The target is a recombinase family protein from Bacillaceae: MENQEIRAAIYCRTTANNYINLYDQQQKLKKYTNKMGITQIEIFQDMVNSQSFKNRPALNQLLQLTYEKQFDVVIIDSLSRISRYVKECEKICNELYKNNVTLIVHDLICGGSLYE

The starting binder is a nanobody, numbered sequentially along its chain, as is the target: QVQLQESGGGLVQAGGSLRLSCTVSGRLFSHSILGWFRQAAGKGREFVAAMIWRVGITYHTDSVKGRFTISKDSAKNTMYLQMNSLKPEDTAVYYCAHVDHAIFGISPEEYDNWGQGTQVTVSS

In silico complex, binder last:
């Protein structure tokens, strides 16, 4: 209830032509975000193939917008969605921290032993 | 340097209510994360609920959703856990915990500072 003015960004990423996975990821994260009472949601999504793995325009746009103080939280399915490389994940997390943006990682929350 | 002190535990009948408090000494930032964990006898610490301090986003584990409500009083630097419709399986030592971290987490290993705990006992 007090969360309805929170500005959230959902970031999704999958391989090229995997539209079903992207849609499922988006729907899962939307439901999760709505359960937290967040209604101001913007969705960013990338489809990456093996030859364009480094080309992530939606992630780059999202990071620029967090630098411009447009979001309070970023929601992703797993850390691998933003990078498979630990150092890049650390850099991104540090940028989010400096800009007062909390990263919510659905996989880390839903990884409890009783349910998985 | 953040220090945490829990209070409000006690003995209560099933179906009753308690409110726990966690008073924080030290500075809390907008991105500070405060959580409630509990530890039943012979078990590890399990996540109950957490909040992102300034923005007010909260998350509750499924077993307490609808029964427990996390809240705060910013002027008193205090987080609360309102526990309603208590069940014997809610019996545990309840801990508050704190971390200044970019990632919202529910694992005890993600939290740096802990209170000493307060006992909640629910009799049938």
């Amino acid at each position: 209830m007090e969360n309805q003015e929170i500005r959230a960004a959902i970031y999704c990423r999958t391989t090229a032509n995997n539209y079903i996975n992207l849609y499922d990821q988006q729907q899962k994260l939307k439901k999760y975000t709505n359960k937290m009472g967040i209604t101001q949601i913007e969705i960013f999504q990338d489809m990456v193939n093996s030859q364009s793995f480094k080309n992530r325009p939606a992630l780059n746009q999202l990071l620029q917008l967090t630098y411009e103080k447009q979001f309070d939280v970023v929601i992703i399915d797993s850390l691998s969605r933003i990078s498979r490389y630990v150092k890049e994940c650390e850099k991104i997390c540090n940028e989010l921290y400096k800009n007062n943006v909390t990263l919510i990682v659905h996989d880390l929350i839903c990884g409890g032993s009783l349910y998985e | 340097q953040v220090q945490l002190q829990e209070s409000g535990g006690g003995l209560v009948q099933a179906g009753g209510s308690l409110r726990l408090s966690c008073t924080v000494s030290g500075r809390l930032f907008s991105h500070s994360i405060l959580g409630w964990f509990r530890q039943a006898a012979g078990k590890g610490r399990e996540f109950v609920a957490a909040m992102i301090w300034r923005v007010g986003i909260t998350y509750h584990t499924d077993s307490v959703k609808g029964r427990f409500t996390i809240s705060k009083d910013s002027a008193k630097n205090t987080m609360y856990l309102q526990m309603n419709s208590l069940k014997p399986e809610d019996t545990a030592v309840y801990y508050c915990a704190h971390v200044d971290h970019a990632i919202f987490g529910i694992s005890p290993e993600e939290y740096d500072n802990w209170g000493q705990g307060t006992q909640v006992t629910v009799s049938s």

All structures and binding effects described here are predicted by computation, not measured in a laboratory.

Problem. The first nanobody mutant is p.Ala102Ser, in CDR3. The alanine rests against target Cys93 and Tyr97, and its backbone hydrogen-bonds to that of target Leu103. Does this mutation confer improved recognition of the target?

Solution. No, predicted recognition worsens. Serine keeps the backbone bond and the Tyr97 contact, but trades packing on target Cys93 for a hydrogen bond to its backbone. Binder His31 also loses a hydrogen bond to target Asn100. The new bond may not repay the cost of stripping water from the hydroxyl. The starting sequence remains the working design.

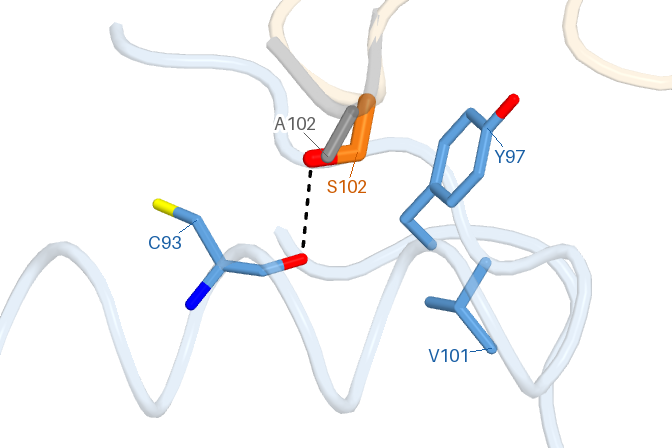
Binder p.Ala102Ser, with the old side chain in gray, the new one in orange, and target Cys93, Tyr97 and Val101 in blue. The close-ups each come from a single predicted structure, whose polar contacts are dashed; some don't hold up in repeat predictions, and the text doesn't count them.

Problem. Binder Ile57, in CDR2, sits among target Ile6, Met36, Ile38 and Val73. Does the p.Ile57Gln mutant lose affinity for the target?

Solution. Yes, predicted affinity falls sharply, and isoleucine stays. The mutant cannot be placed reliably on the target. Glutamine's amide needs hydrogen-bond partners, which this cluster of hydrophobic side chains probably fails to offer.

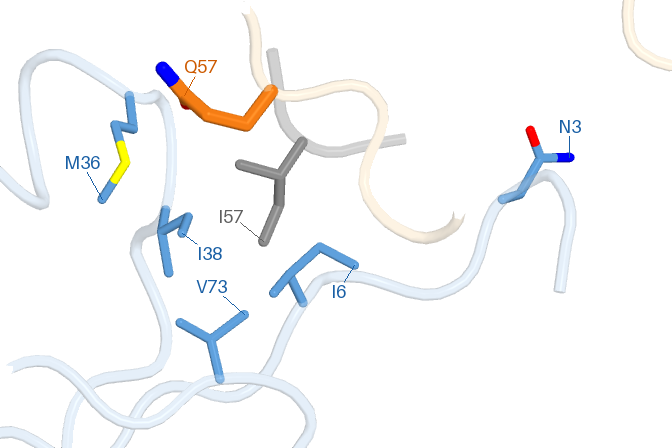
Binder p.Ile57Gln with target Ile6, Met36, Ile38 and Val73.

Problem. Binder Tyr59, also in CDR2, lies against target Tyr32 and Ile109. Gain, loss or no change from p.Tyr59Val?

Solution. A predicted gain, so Val59 enters the working design. Valine only grazes the same two residues, and the contacts do not explain the improvement. Perhaps the smaller side chain leaves its neighbours more room to settle.

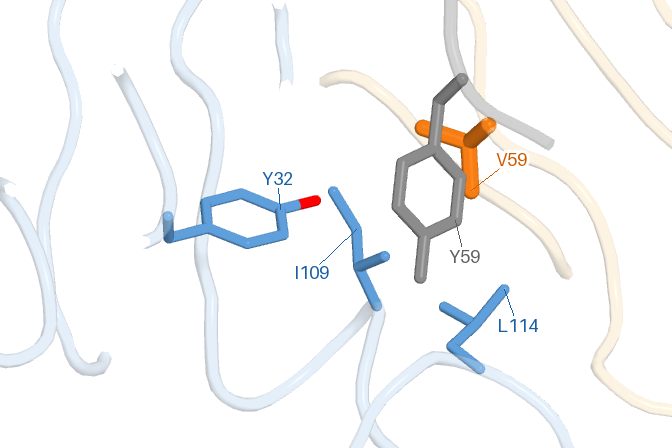
Binder p.Tyr59Val with target Tyr32, Ile109 and Leu114.

Problem. In CDR3, binder Ala102 touches target Cys93 and Tyr97 and pairs with the backbone of target Leu103. Binder Ile103 packs against target Cys93 and Leu103. How is binding affected by p.Ala102Pro together with p.Ile103Leu?

Solution. Negatively, by a wide predicted margin, and neither is kept. No dependable arrangement of the complex emerges. Proline lacks a backbone amide hydrogen and restricts the chain's shape, so it could disrupt the backbone pairing, although leucine's different branching may also contribute.

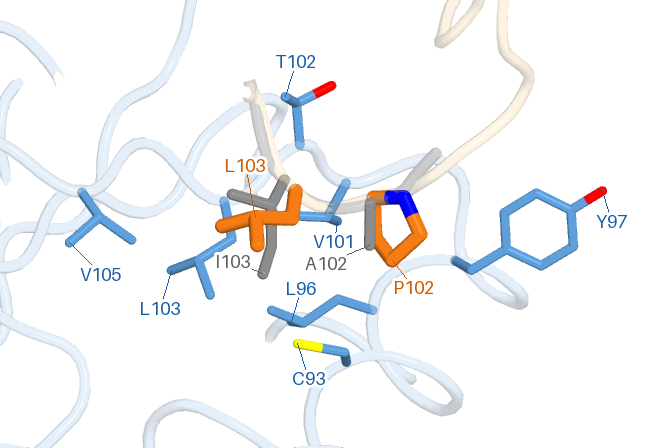
Binder p.Ala102Pro and p.Ile103Leu with target Cys93, Tyr97 and Leu103.

Problem. Further along CDR3, binder Ile106 contacts target Ile109. Does p.Ile106Val weaken or strengthen binding to the target?

Solution. It strengthens modelled binding and is carried forward. Valine retains target Ile109 and adds Leu114. Elsewhere, binder His31 now packs against target Asn100, and binder Asp62 against target Glu116. Trimming one carbon may let the nanobody sit more snugly while keeping this contact hydrophobic.

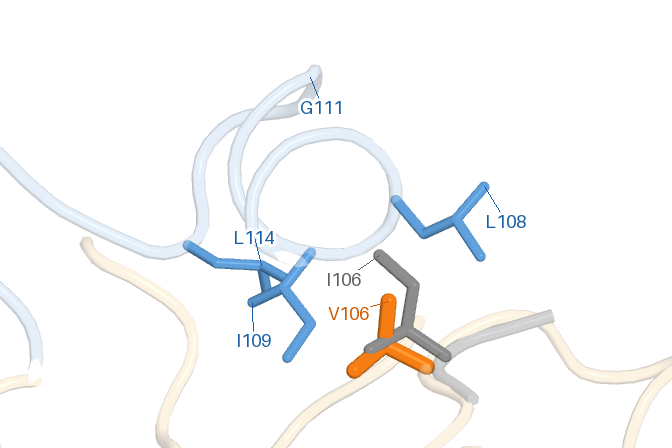
Binder p.Ile106Val with target Leu108, Ile109 and Leu114.

Problem. Binder His31, in CDR1, both packs against and hydrogen-bonds to target Tyr97 and Asn100. Binder Tyr111, in CDR3, has no consistent target contact. Do p.His31Asn and p.Tyr111Phe together improve recognition?

Solution. No, computed recognition worsens, and the pair is set aside. Asn31 keeps only the packing against target Tyr97, while Phe111 finds no regular partner. The lost hydrogen bonds might matter, but so might an indirect effect of removing the tyrosine hydroxyl.

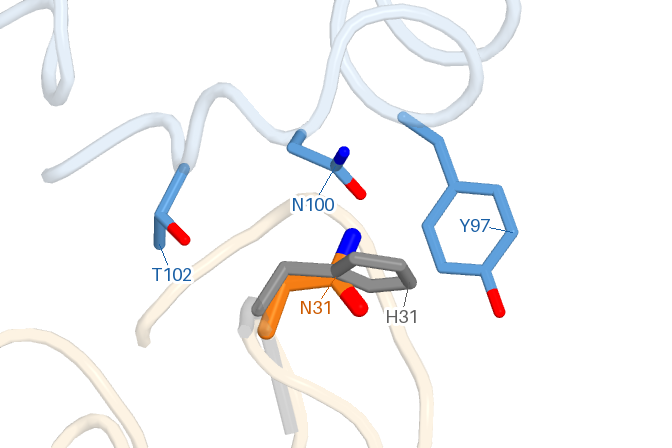
Binder p.His31Asn with target Tyr97, Asn100 and Thr102.

Problem. Binder Phe104, in CDR3, makes a backbone-to-backbone hydrogen bond with target Leu103 and leans on target Ile104. Does the p.Phe104Gly mutant lose affinity?

Solution. Yes, a large loss is predicted, and phenylalanine stays. The mutant's position on the target is uncertain. Glycine removes the hydrophobic ring and makes the chain more flexible, which probably undermines both the packing and the backbone pairing.

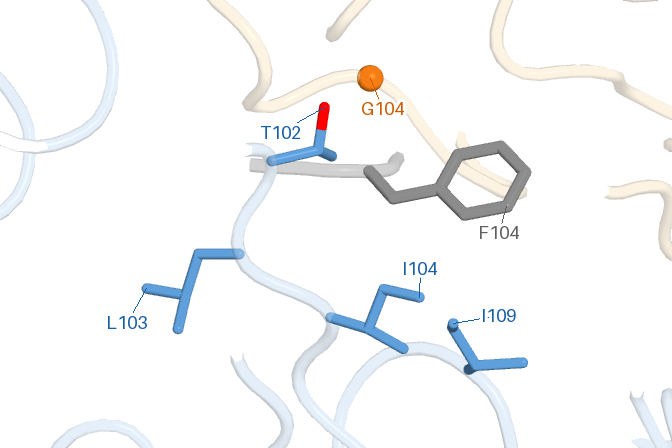
Binder p.Phe104Gly, laid onto the earlier design's pose, with target Leu103, Ile104 and Ile109.

Problem. With Val59 and Val106 in the working design, binder Ala102 still touches target Cys93 and Tyr97 and bonds to the backbone of target Leu103. Gain, loss or no change from p.Ala102Ser in this setting?

Solution. A large predicted loss, so alanine remains. Serine preserves those contacts and adds a hydrogen bond to the backbone of target Cys93, while binder Asp62 parts from target Glu116. Burying a hydroxyl may be costly in this setting, but the contacts hardly account for so large a drop.

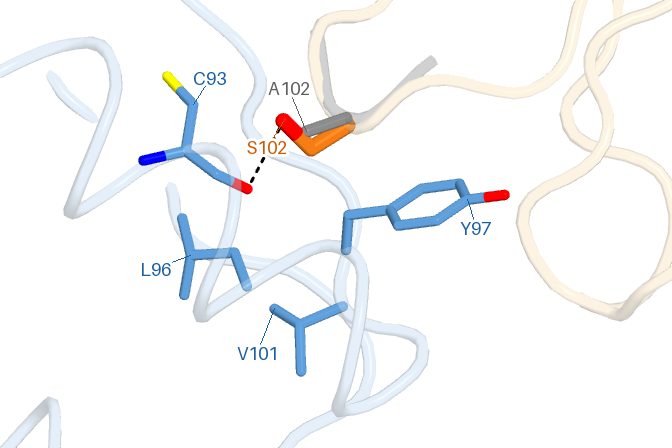
Binder p.Ala102Ser with target Cys93, Leu96, Tyr97 and Val101.

Problem. Binder His31 packs and hydrogen-bonds with target Tyr97 and Asn100, while binder Ile57 now touches target Ile6, Ile38 and Val73. How is binding affected by p.His31Asn with p.Ile57Trp?

Solution. Positively, the prediction says, and both join the working design. Asn31 packs against both of histidine's partners and hydrogen-bonds to the backbone of target Tyr97. Trp57 spreads across target Ile6, Tyr32, Met36, Ile38 and Ile104. Binder Phe104 shifts from target Ile104 to Thr102, and binder Asp62 loses target Glu116. The broad indole ring plausibly covers the hydrophobic patch better, though neither mutation is tested alone.

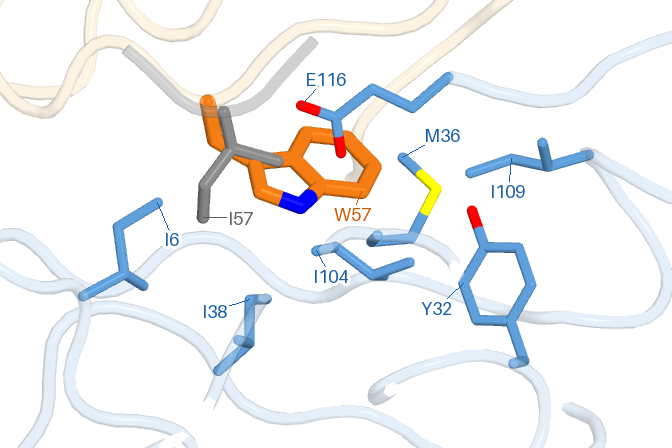
Binder p.Ile57Trp with target Ile6, Tyr32, Met36, Ile38 and Ile104.

Problem. Binder Ile33, in CDR1, just brushes target Thr102, and binder Asp100, in CDR3, rests against target Tyr97. Do p.Ile33Leu and p.Asp100Thr together weaken or strengthen binding?

Solution. They greatly weaken predicted binding and are dropped. There is no trustworthy model from which to read new contacts. Both mutations alter branching near the backbone, so either could disturb the shape of the binding loops.

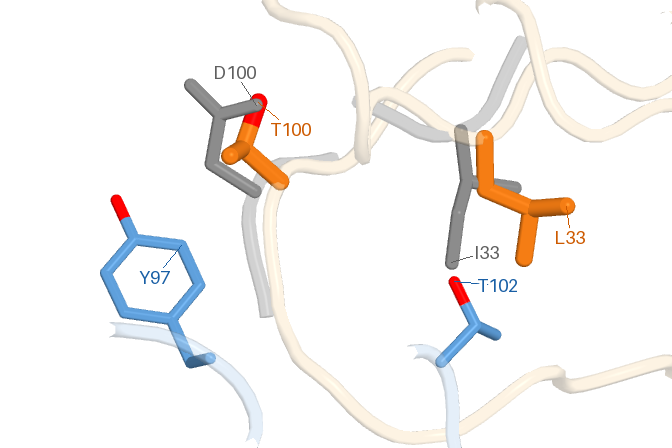
Binder p.Ile33Leu and p.Asp100Thr with target Tyr97 and Thr102.

Problem. Binder Ile33 has only that glancing contact with target Thr102. Does p.Ile33Val, on its own, confer improved recognition?

Solution. No, predicted recognition becomes much worse, and isoleucine stays. Val33 has no lasting target contact. Binder Ile52 gains target Ile104, but binder Trp57, Phe104 and Val106 lose target Ile6, Thr102 and Ile109, respectively. Such scattered changes suggest that isoleucine's particular shape supports the neighbouring loops.

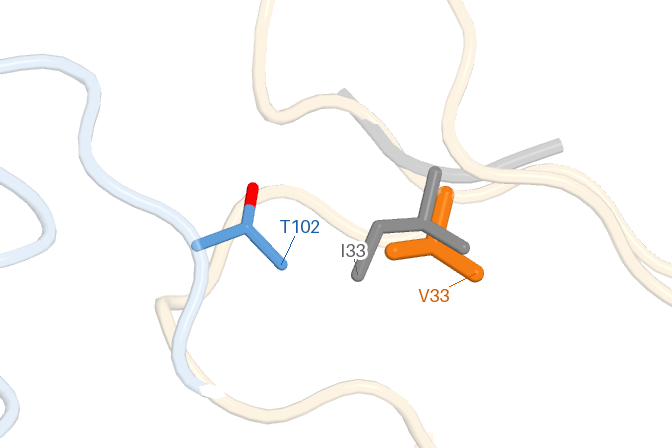
Binder p.Ile33Val with target Thr102.

Problem. Binder Ser30, in CDR1, lightly touches target Asn100, and binder Val106 sits against target Ile109. Does the mutant combining p.Ser30Tyr and p.Val106Lys lose affinity?

Solution. Yes, computed affinity drops steeply, so the working design is unchanged. The model settles on no convincing complex. A charged lysine probably suits the hydrophobic contact poorly, but the bulky tyrosine could also be responsible.

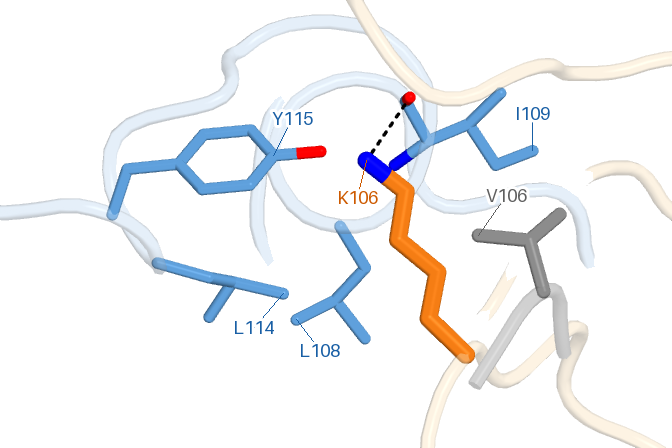
Binder p.Val106Lys with target Leu108, Ile109, Leu114 and Tyr115.

Problem. In CDR3, binder His101 grazes target Tyr97, and binder Gly105 makes no persistent target contact. Gain, loss or no change from p.His101Ser with p.Gly105Ile?

Solution. A predicted gain, and both are carried forward. Ser101 only skims target Tyr97 and Thr102, and Ile105 has no regular partner on the target. Binder Ser30 now packs against target Asn100, and binder Phe104 returns from target Thr102 to Ile104. Binder Asp62 and Asp100 lose target Tyr115 and Tyr97, respectively. The new residues' own contacts explain little, so the pair may act through the shape of the loop.

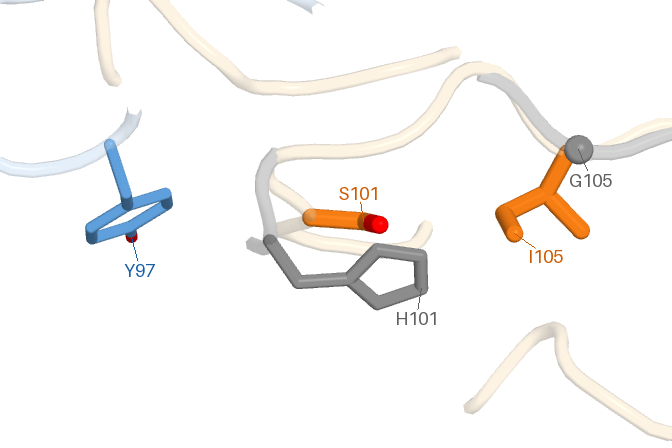
Binder p.His101Ser and p.Gly105Ile with target Tyr97.

Problem. Now next to Ser101, binder Ala102 retains its packing against target Cys93 and Tyr97 and its backbone bond to target Leu103. Does p.Ala102Ser weaken or strengthen binding here?

Solution. Neither; predicted binding is about steady, and alanine is retained. Serine keeps the same contacts, this time without bonding to target Cys93, while binder Asp100 gains packing and a hydrogen bond with target Tyr97. Those gains may offset the hydroxyl's cost, which seems to depend on the surrounding sequence.

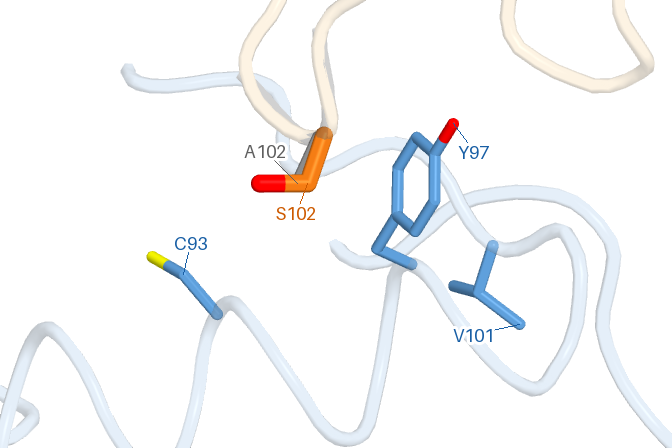
Binder p.Ala102Ser with target Cys93, Tyr97 and Val101.

Problem. Binder Val106 makes a hydrophobic contact with target Ile109. Does p.Val106Glu confer improved recognition of the target?

Solution. No, recognition is predicted to be far worse, and valine stays. The mutant has no well-defined placement on the target. Together with the lysine-containing mutant, this suggests that a charge of either sign is unwelcome beside target Ile109, where it would shed water with little in return.

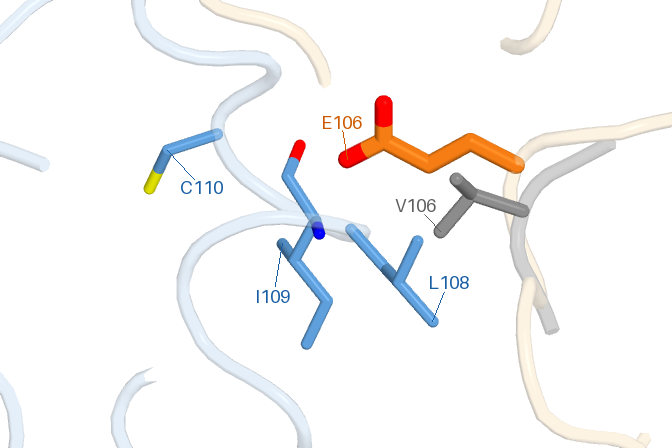
Binder p.Val106Glu, laid onto the earlier design's pose, with target Leu108, Ile109 and Cys110.

Problem. In CDR2, binder Arg54 forms a salt bridge with target Asp72, and binder Val55 touches target Ile6 and Asp72. Does the mutant carrying p.Arg54Ile and p.Val55Met lose affinity?

Solution. Yes, the predicted loss is large, and both are discarded. The modelled complex is too uncertain to show new contacts. Isoleucine cannot form the salt bridge, and the longer methionine may crowd its site, but their effects cannot be separated.

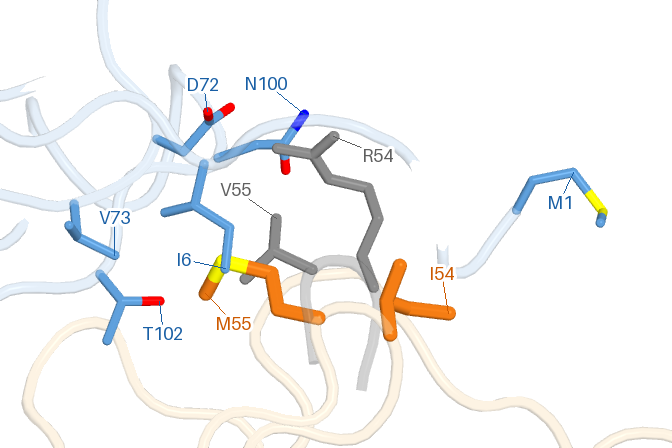
Binder p.Arg54Ile and p.Val55Met with target Ile6, Asp72 and Val73.

Problem. In CDR2, binder Gly56 brushes target Asn3 and Ile6, while binder Trp57 covers target Ile6, Tyr32, Met36, Ile38, Val73, Ile75 and Ile104. Gain, loss or no change from p.Gly56Phe with p.Trp57Tyr?

Solution. Essentially no predicted change, so the working design stands. Phe56 makes the same faint contacts as glycine. Tyr57 keeps target Ile6, Ile38 and Ile104 and hydrogen-bonds to target Tyr32. Binder Arg54 picks up target Asn100, and binder Asp100 packs and hydrogen-bonds with target Tyr97. These additions may compensate for the smaller ring's reduced coverage.

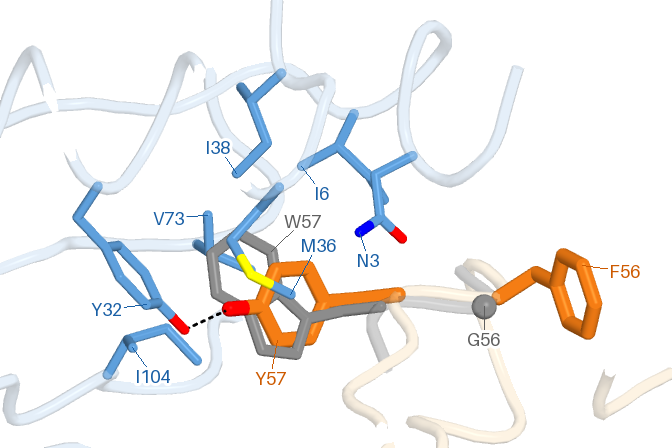
Binder p.Gly56Phe and p.Trp57Tyr with target Asn3, Ile6, Tyr32, Ile38 and Ile104.

Problem. Binder Asn31, in CDR1, lies against target Tyr97 and Asn100. How is binding affected by p.Asn31Gln?

Solution. It isn't, really, according to the prediction, and asparagine stays. Glutamine touches the same two residues, suggesting that the site has room for the same amide on a slightly longer side chain.

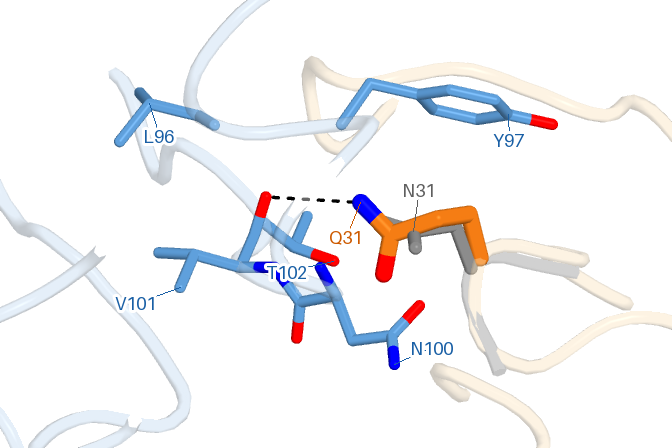
Binder p.Asn31Gln with target Tyr97 and Asn100.

Problem. Binder Ile103, in CDR3, packs against target Cys93 and Leu103. Does p.Ile103Val weaken or strengthen binding?

Solution. Neither; computed binding is roughly steady, and isoleucine is kept. Valine loses target Cys93 but still meets Leu103. It shares isoleucine's hydrophobicity and branching near the backbone, which may be enough to preserve this segment's fit.

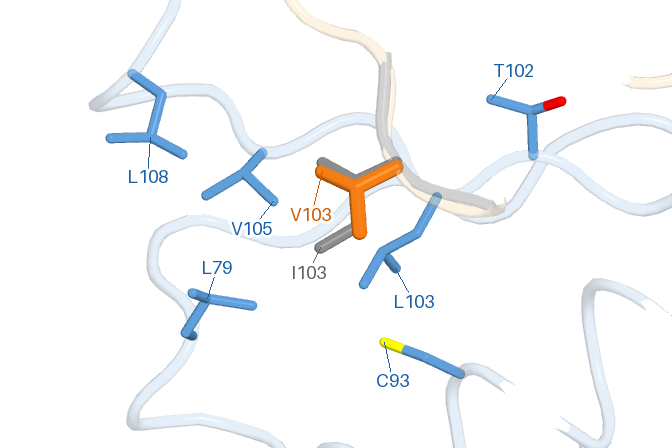
Binder p.Ile103Val with target Leu79, Cys93, Leu103 and Val105.

The best design overall carries p.His31Asn, p.Ile57Trp, p.Tyr59Val, p.His101Ser, p.Gly105Ile and p.Ile106Val. It is predicted to bind far better than the starting nanobody, and its interface is modelled with confidence.

Its sequence is: QVQLQESGGGLVQAGGSLRLSCTVSGRLFSNSILGWFRQAAGKGREFVAAMIWRVGWTVHTDSVKGRFTISKDSAKNTMYLQMNSLKPEDTAVYYCAHVDSAIFIVSPEEYDNWGQGTQVTVSS

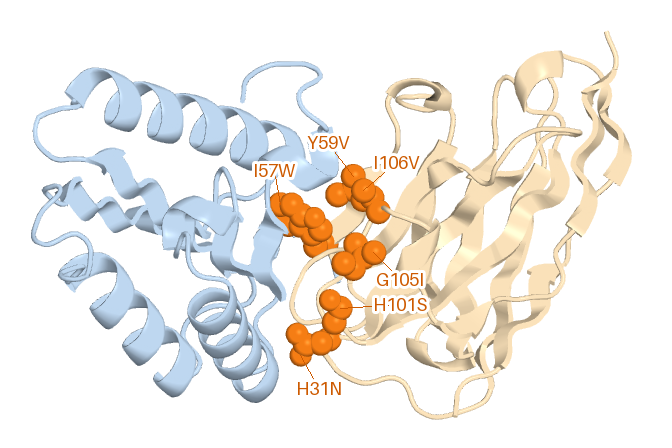
The whole final complex, with the target in pale blue, the binder in pale orange and the side chains that differ from the start as orange spheres.

Against this target, the predictions favor a CDR3 whose backbone pairs with target Leu103 through binder positions 102 and 104. They favor a small alanine at 102, isoleucine or valine at 103, and phenylalanine at 104 to cover target Ile104 and Ile109. Compact valines suit binder positions 59 and 106, both beside target Ile109.

In CDR2, the predictions favor a large aromatic residue at 57, over the hydrophobic patch around target Ile6, Met36 and Ile38. Tryptophan serves here, and tyrosine does about as well when accompanied by binder Phe56. The best design also retains binder Arg54 for its salt bridge to target Asp72, with Val55 alongside. In CDR1, either asparagine or glutamine at 31 fits against target Tyr97 and Asn100. Residues with little direct contact appear to matter too, so binder Ile33 is worth preserving, as is the pair Ser101 and Ile105.

The predictions argue against glutamine at binder position 57, glycine at 104, charge at 106 and a shorter side chain at 33. Serine at 102 is neutral at best, and proline there is suspect, though it is tested only alongside another mutation.